The target was the DNA repair protein MmcB-related protein from Rhodobacterales.

Target sequence: MTLDLQPGQKLARGVSRHLLAHGFVSVEEFVPTRGLRVDVMGLGPKGELWVIECKSSRADYLTDSKWQGYLDWCDRFFWAVDTDFPTDLLPEETGLIIADAYDAEIIRMAPEDKLAPARRKKMIQKFATDTARRLQALRDPRI

Starting nanobody, numbered sequentially rather than by an antibody scheme: DVQLQASGGGSVQAGGSLRLSCVASQNLDIFRLTGWYRQVPGSQRERVALIFSRRPFYAGSVEGRFTISRDNAKNSIYLQMNNLKPEDSAVYYCRARSGGSYWGQGTQVTVSS

Computed backbone of the complex, before any changes:
Amino acid sequence: MTLDLQPGQKLARGVSRHLLAHGFVSVEEFVPTRGLRVDVMGLGPKGELWVIECKSSRADYLTDSKWQGYLDWCDRFFWAVDTDFPTDLLPEETGLIIADAYDAEIIRMAPEDKLAPARRKKMIQKFATDTARRLQALRDPRI
Amino acid sequence: DVQLQASGGGSVQAGGSLRLSCVASQNLDIFRLTGWYRQVPGSQRERVALIFSRRPFYAGSVEGRFTISRDNAKNSIYLQMNNLKPEDSAVYYCRARSGGSYWGQGTQVTVSS
Repeated sequence: MTLDLQPGQKLARGVSRHLLAHGFVSVEEFVPTRGLRVDVMGLGPKGELWVIECKSSRADYLTDSKWQGYLDWCDRFFWAVDTDFPTDLLPEETGLIIADAYDAEIIRMAPEDKLAPARRKKMIQKFATDTARRLQALRDPRI
Repeated sequence: DVQLQASGGGSVQAGGSLRLSCVASQNLDIFRLTGWYRQVPGSQRERVALIFSRRPFYAGSVEGRFTISRDNAKNSIYLQMNNLKPEDSAVYYCRARSGGSYWGQGTQVTVSS
């Protein structure tokens, strides 16, 4: 991990640290289905699946036309933004996390819309295989 | 290892004001989050106001009426509560976080109509 993280990567780091302190593990740049990539997928100790989308600016948020599709792939959906972000832009029916590179706090808990059991099982399996592949690549990088 | 001492609660008529204080045993600069929470018996503790880094956030029910602030010289966190309503009656707890969370012992606020 380098010190030249992009703004969204800094947010994701703070979010991941906060989630871990509360028993959630997470992975960045997760793909729940073809054509969708989420900034952070969190997995809780009871199989809770949270999607967190990191937005670093007004323009970053306003140009995102795909975020509603993420709602079908999680139990709760959150925006993660820094202290300078204009939070009034964000829909009230979504979660809100304030973060920086070192920590985060949930300001508004997202409403819960539980995944169907079959989709939950598939997402947990995908989370496990994806993270295992990433771990193997770290320990045994290809030439 | 961090001690937080909350004070300033009391009884007041609706429309009145109170100022809560919370003194930390350590320099406030080590805390990324400081805040005030409240609890009515039989309910979960709820966030009233907090400062994350340098930006305040308020519960909708208190926005415009309450102001959170810090005084680093006095290691103190304040909650100025104006235009108090009976539904603001609760035990108020201060919080500070640096890795783990530390909580004050609480101070009772009672607002009569």

Every structure and outcome here was predicted by computation, and none was measured.

In the first step, Leu50Arg/Ser53Leu/Arg55Tyr/Arg97Ala sharply lowered the nanobody's predicted binding. In the starting binder, Leu50 had rested against target Ile107, Arg55 had hydrogen-bonded to target Thr87 and the backbone of Thr83 and Phe85, and Arg97 had formed salt bridges with target Asp103 and Glu105. The variant could not be placed reliably, plausibly because it gave up hydrophobic and polar anchors together. The starting sequence remained the working design.

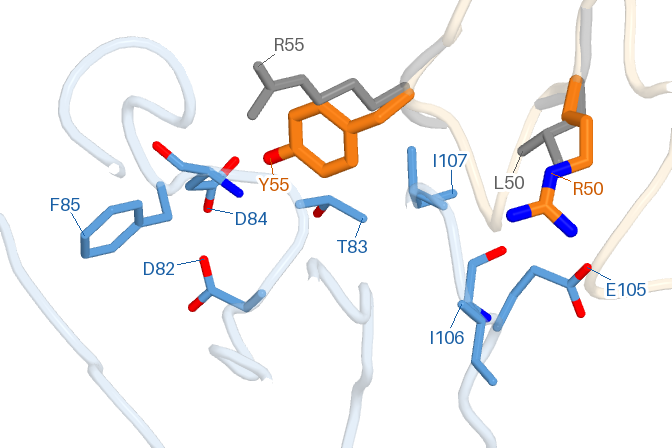
Arg55Tyr and Leu50Arg on the earlier pose, with old side chains gray, new ones orange and target residues, including Thr83, Phe85 and Ile107, blue. The close-ups each come from a single predicted structure, whose polar contacts are dashed; the text goes by what most predictions agree on, which may be fewer bonds.

For the Arg32Ser/Leu33Tyr/Arg54Ser/Phe57Leu variant, modelled binding deteriorated badly, leaving no clear bound arrangement. Binder Arg32 had paired with target Asp100, Leu33 had touched target Glu105, and Phe57 had covered target Ile98 and Ile107. Binder Arg54 had no steady partner, so the other substitutions seemed likelier causes.

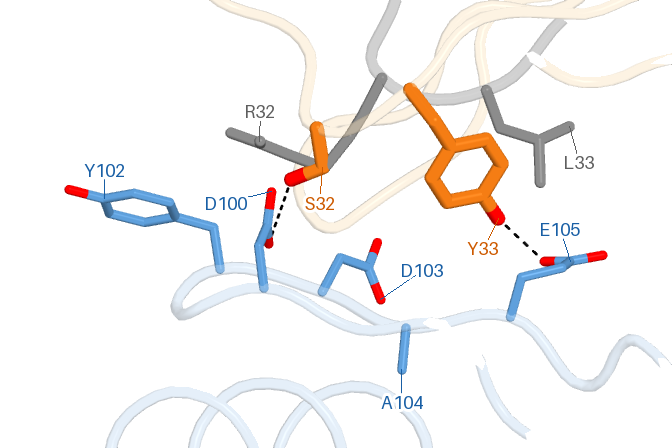
Arg32Ser and Leu33Tyr beside target Asp100, Tyr102, Asp103 and Glu105.

Predicted binding after Arg32His/Phe52Glu/Arg54Gly/Arg97Thr was far worse than that of the working design. Binder Phe52, in CDR2, had lain across the target strands carrying Ile98 to Asp100 and Asp103 to Glu105. Putting glutamate against that acidic surface while removing arginines probably turned attraction into repulsion, though no dependable complex emerged to show it.

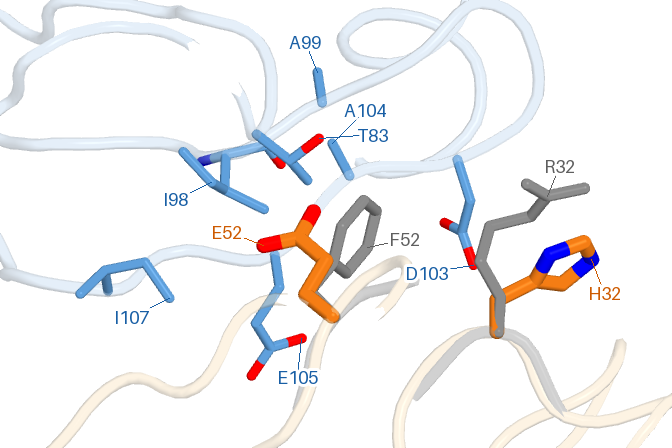
Phe52Glu and Arg32His laid onto the earlier pose, near target Ile98, Asp103 and Glu105.

Swapping in Ile30Ser/Arg97Asn left the nanobody a much weaker predicted binder, with no settled position on the target. Binder Ile30 had made no lasting contact, which pointed to the loss of Arg97 in CDR3. Asparagine is short and neutral, so it could not have replaced the salt bridges to target Asp103 and Glu105.

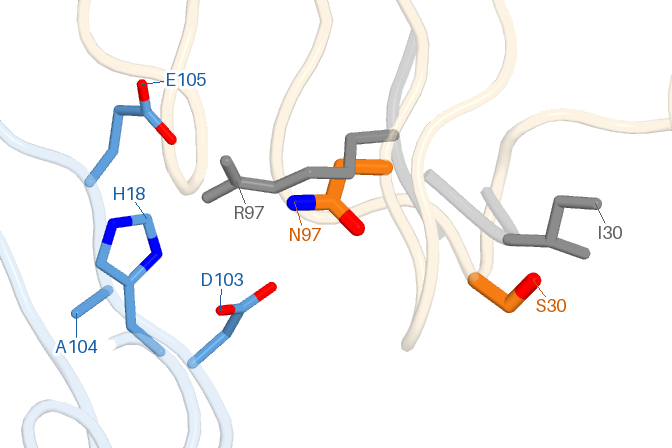
Arg97Asn and Ile30Ser with target His18, Asp103, Ala104 and Glu105.

Given Leu33Asn/Leu50Asn/Phe52His/Arg97Thr, the variant was expected to fall far short of the working design in binding. Binder side chains that had packed against target Ile98, Glu105 and Ile107 became polar, and binder position 97 again lost its charge. Either kind of change might explain why no convincing complex formed.

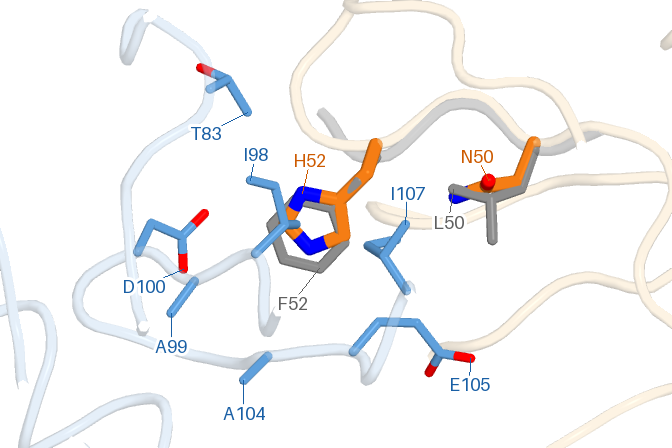
Phe52His and Leu50Asn overlaid on the earlier pose, by target Ile98, Glu105 and Ile107.

I judged Arg32Lys/Arg95Ile a heavy loser for predicted binding. Lysine preserved the charge facing target Asp100, although with less reach, whereas isoleucine removed the salt bridge from binder Arg95 to target Glu105. That bridge was the more obvious suspect, but the variant's placement was uncertain and neither substitution was tested alone.

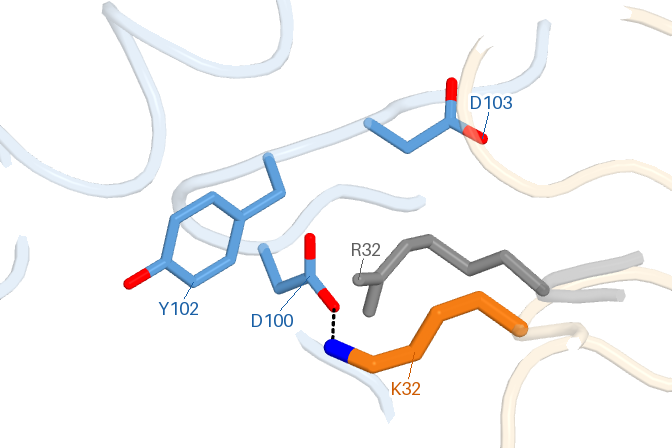
Arg32Lys next to target Asp100, Tyr102 and Asp103.

In the seventh step, Arg32Val/Arg97Lys raised predicted binding. Binder Lys97 kept the salt bridges to target Asp103 and Glu105 and the hydrogen bond to the backbone of Ala104. It also packed against Asp103 and gained a hydrogen bond to target His18. Binder Val32 gave up the bridge to target Asp100 and simply leaned on Asp103.

Lysine's compact charged tip may have suited this site well enough to cover that loss, though the credit could not be divided. This variant became the working design.

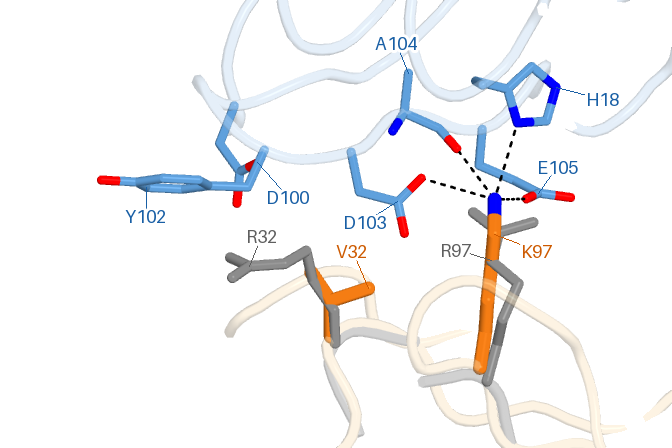
Arg97Lys and Arg32Val among target His18, Asp100, Asp103 and Glu105.

With Leu50Arg/Arg55Gly, computed binding deteriorated severely, and the nanobody had no trustworthy placement. Arginine brought a charge to where binder Leu50 had met the hydrophobic target Ile107. Glycine, meanwhile, had no side chain with which to reach target Thr83, Phe85 and Thr87. Both changes could have hurt.

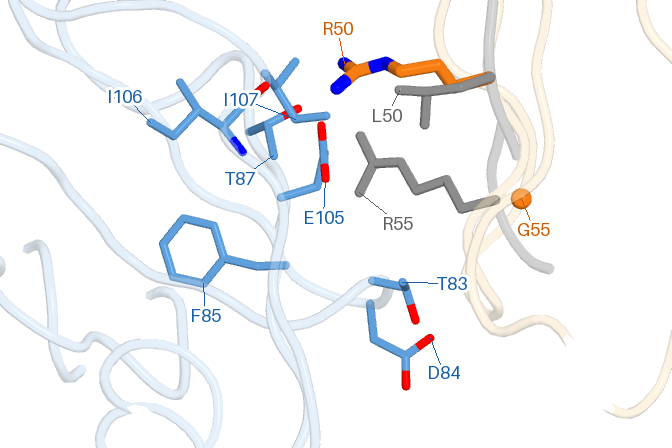
Arg55Gly and Leu50Arg set on the earlier pose, with target Thr83, Phe85, Thr87 and Ile107.

After Leu33Gln/Phe52Pro/Ser53Gly/Phe57Val, modelled binding was much poorer than the working design's. The binder's Phe52 and Phe57 rings had both lain against target Ile98, with Phe57 extending to target Ile107. Proline and valine offer less surface, and a proline beside a glycine might also have reshaped CDR2. No well-defined complex was found.

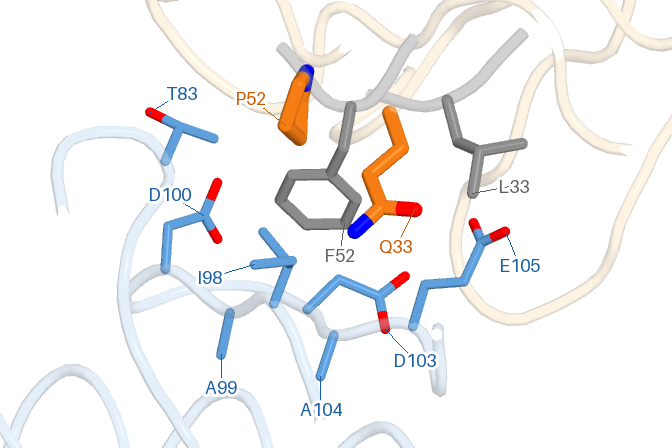
Phe52Pro and Leu33Gln near target Ile98, Ala99, Asp100 and Glu105.

Introducing Lys97Trp/Gly99Asn was predicted to leave a far weaker binder. Binder Gly99 had only brushed target Asp103, but Lys97 had tied together target His18, Asp103, Ala104 and Glu105. A bulky, uncharged tryptophan was probably a poor match for that polar cluster, and the binding geometry became uncertain.

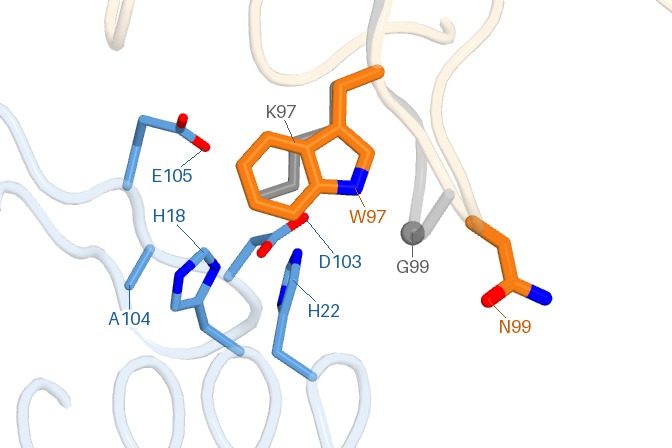
Lys97Trp and Gly99Asn superimposed on the earlier pose, by target His18, His22, Asp103 and Glu105.

Carrying Arg55Ser/Lys97Gln, the next variant was expected to trail the working design in binding by a wide margin. Serine was probably too short for binder Arg55's hydrogen bonds to the target loop around Thr83. Glutamine can donate hydrogen bonds but lacks lysine's charge for target Asp103 and Glu105. The variant found no firm seat.

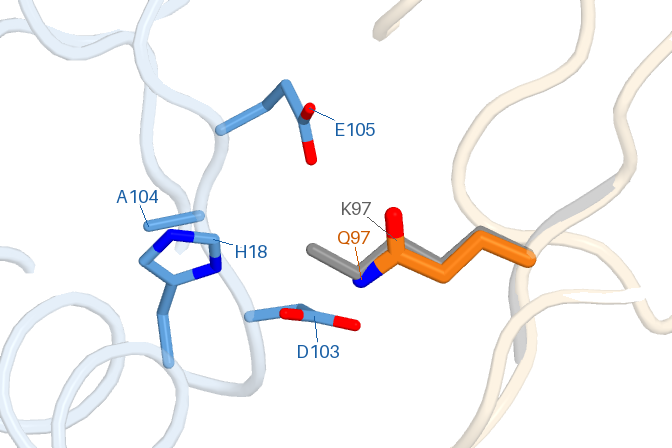
Lys97Gln laid onto the earlier pose, with target His18, Asp103, Ala104 and Glu105.

I counted Leu50Val/Phe52Leu/Ser53Gly/Arg95Trp as a large loss for predicted binding. Binder positions 50 and 52 stayed hydrophobic but shrank, which may have loosened their fit against target Ile107 and Ile98, respectively. Tryptophan also removed binder Arg95's bridge to target Glu105. Without a reliable complex, these effects could not be told apart.

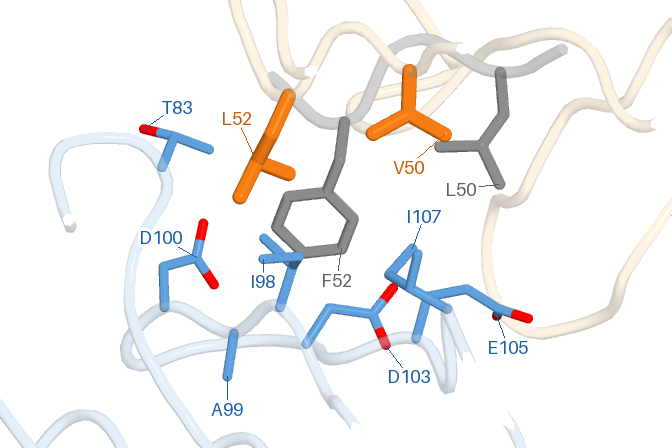
Phe52Leu and Leu50Val beside target Ile98, Asp100, Glu105 and Ile107.

In the thirteenth step, Phe52Ile/Phe57Met lowered computed binding steeply and left the binding mode unresolved. Both replacements were hydrophobic and no charge changed, so greasiness alone appeared insufficient. At least one of these binder positions seemed to need a flat ring against the target strands around Ile98 and Ile107.

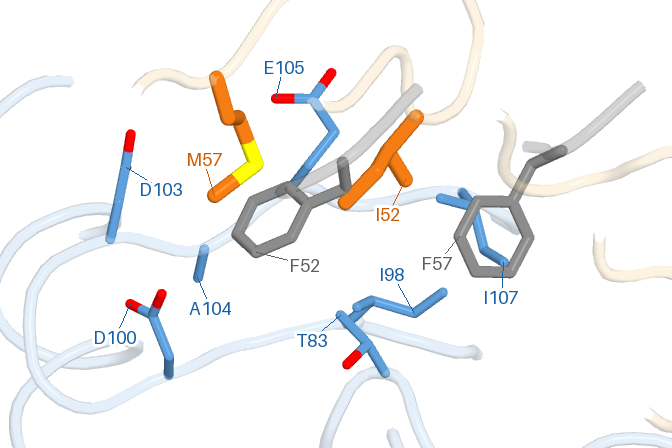
Phe52Ile and Phe57Met with target Ile98, Asp100 and Ile107.

For Phe52Tyr/Phe57Asp, binding was predicted to deteriorate greatly, with no credible docked arrangement. Tyrosine preserved the ring at binder position 52, while aspartate put a negative charge where Phe57 had covered target Ile98 and Ile107. Burying a carboxylate against such side chains is costly, so the aspartate looked the likelier culprit.

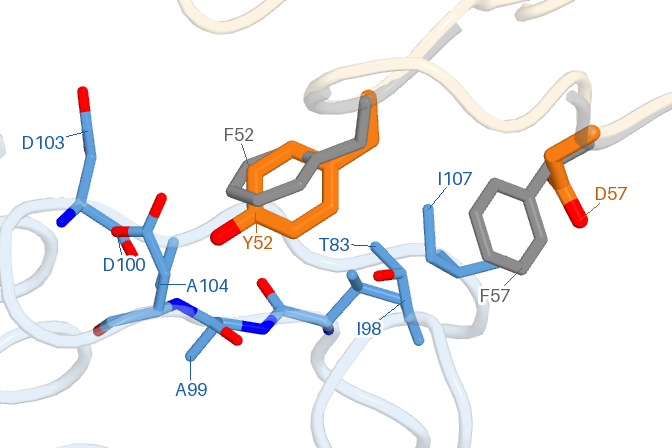
Phe52Tyr and Phe57Asp placed on the earlier pose, near target Ile98, Asp100 and Ile107.

Modelled binding after Leu33Ile/Thr34Val/Phe52Tyr/Ser98Ala was better than that of the working design. Binder Tyr52 kept phenylalanine's packing, added contact with target Thr83, and hydrogen-bonded to target Asp100 and the backbone of Asp103. Binder Ile33 only grazed the target where leucine had packed on Glu105, Val34 had no steady contact, and Ala98 lightly touched target Asp103. The backbone of binder Gly99 also gained a hydrogen bond to that aspartate.

The tyrosine hydroxyl offered the clearest explanation, although it was not isolated from the other changes. Its presence here also strengthened the case against Phe57Asp in the previous step. All four substitutions were carried into the working design.

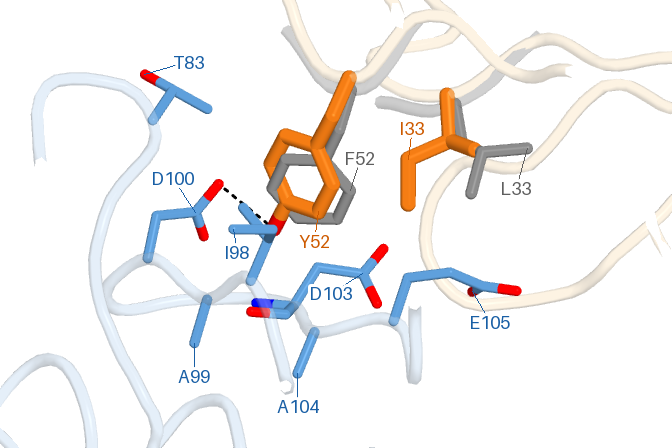
Phe52Tyr and Leu33Ile among target Thr83, Asp100, Asp103 and Glu105.

Swapping in Val32Arg/Ser53Gly made the nanobody a stronger predicted binder. Binder Val32 had by now only skimmed target Asp100 and Asp103, and the returning arginine restored the salt bridge to Asp100. Gly53 lost serine's faint contact with target Thr83, while binder Ile33 and Lys97 both settled against target Asp103.

The recovered bridge was a plausible cause, and would suggest that the seventh step succeeded despite losing it. Glycine might also have helped by letting CDR2 adjust. This variant became the working design.

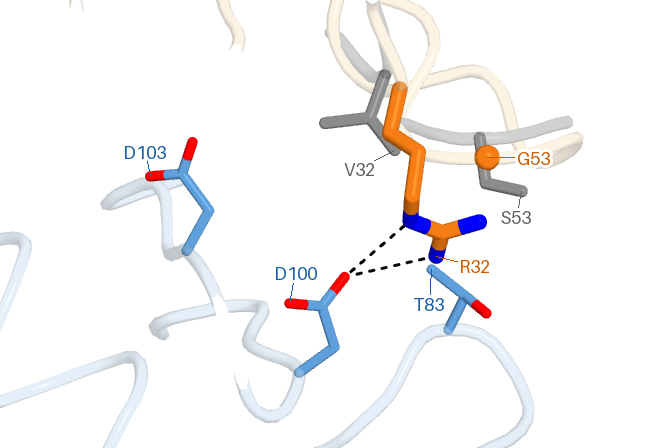
Val32Arg and Ser53Gly with target Thr83, Asp100 and Asp103.

Given Leu50Gly/Phe57Glu, the variant was expected to bind far less well than the working design. Binder Leu50 had been packing against target Glu105 and Ile107, and Phe57 against target Ile98 and Ile107. Removing one side chain and making the other acidic probably stripped the cover from this hydrophobic patch. The variant could not be positioned with confidence and was dropped.

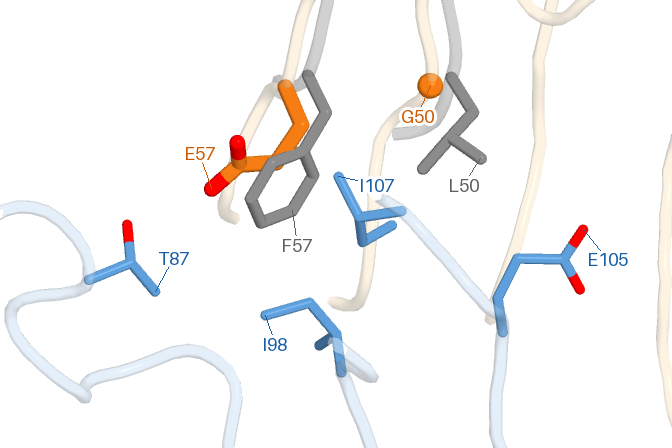
Phe57Glu and Leu50Gly overlaid on the earlier pose, by target Thr87, Ile98, Glu105 and Ile107.

The best design overall came from the sixteenth step and was predicted to bind far better than the start. It carried Leu33Ile/Thr34Val/Phe52Tyr/Ser53Gly/Arg97Lys/Ser98Ala, with position 32 back at its original arginine.

Final sequence: DVQLQASGGGSVQAGGSLRLSCVASQNLDIFRIVGWYRQVPGSQRERVALIYGRRPFYAGSVEGRFTISRDNAKNSIYLQMNNLKPEDSAVYYCRAKAGGSYWGQGTQVTVSS

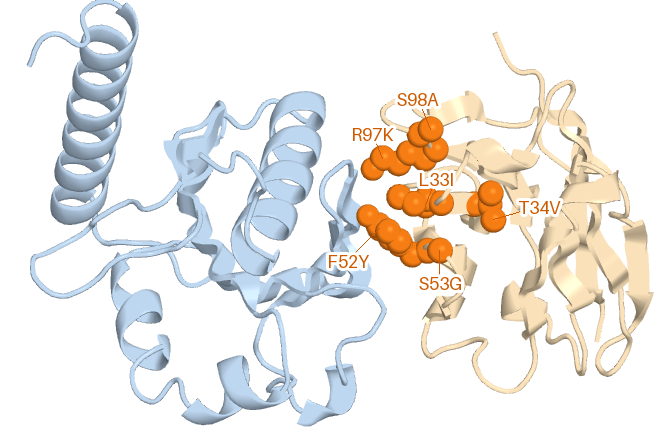
The whole final complex, with the target pale blue, the binder pale orange and side chains that differ from the start as orange spheres.

The predictions favored a binder that met the target's acidic strands with positive charge. Binder Lys97 bridged target Asp103 and Glu105 while reaching His18, and binder Arg95 also paired with Glu105. Arginine served at position 97 too, but every variant with a neutral residue at 95 or 97 fared much worse. Binder Arg32, opposite target Asp100, appeared useful but dispensable.

Beside those charges, the predictions favored an aromatic ring at binder position 52, with tyrosine offering both packing and hydrogen bonds. They also favored keeping binder Leu50 and Phe57 over the target's Ile98 and Ile107 patch, and binder Arg55 as a long hydrogen-bond donor to target Thr83, Phe85 and Thr87. The binder's framework Arg47 bonded to the backbone of target Ile107 but was never varied.

The changes to avoid were acidic or nonaromatic residues at binder positions 52 and 57, smaller or polar ones at 50, and the loss of positive side chains at 55, 95 or 97. Because every step combined substitutions, each of these preferences remained an inference from the predicted contacts and outcomes.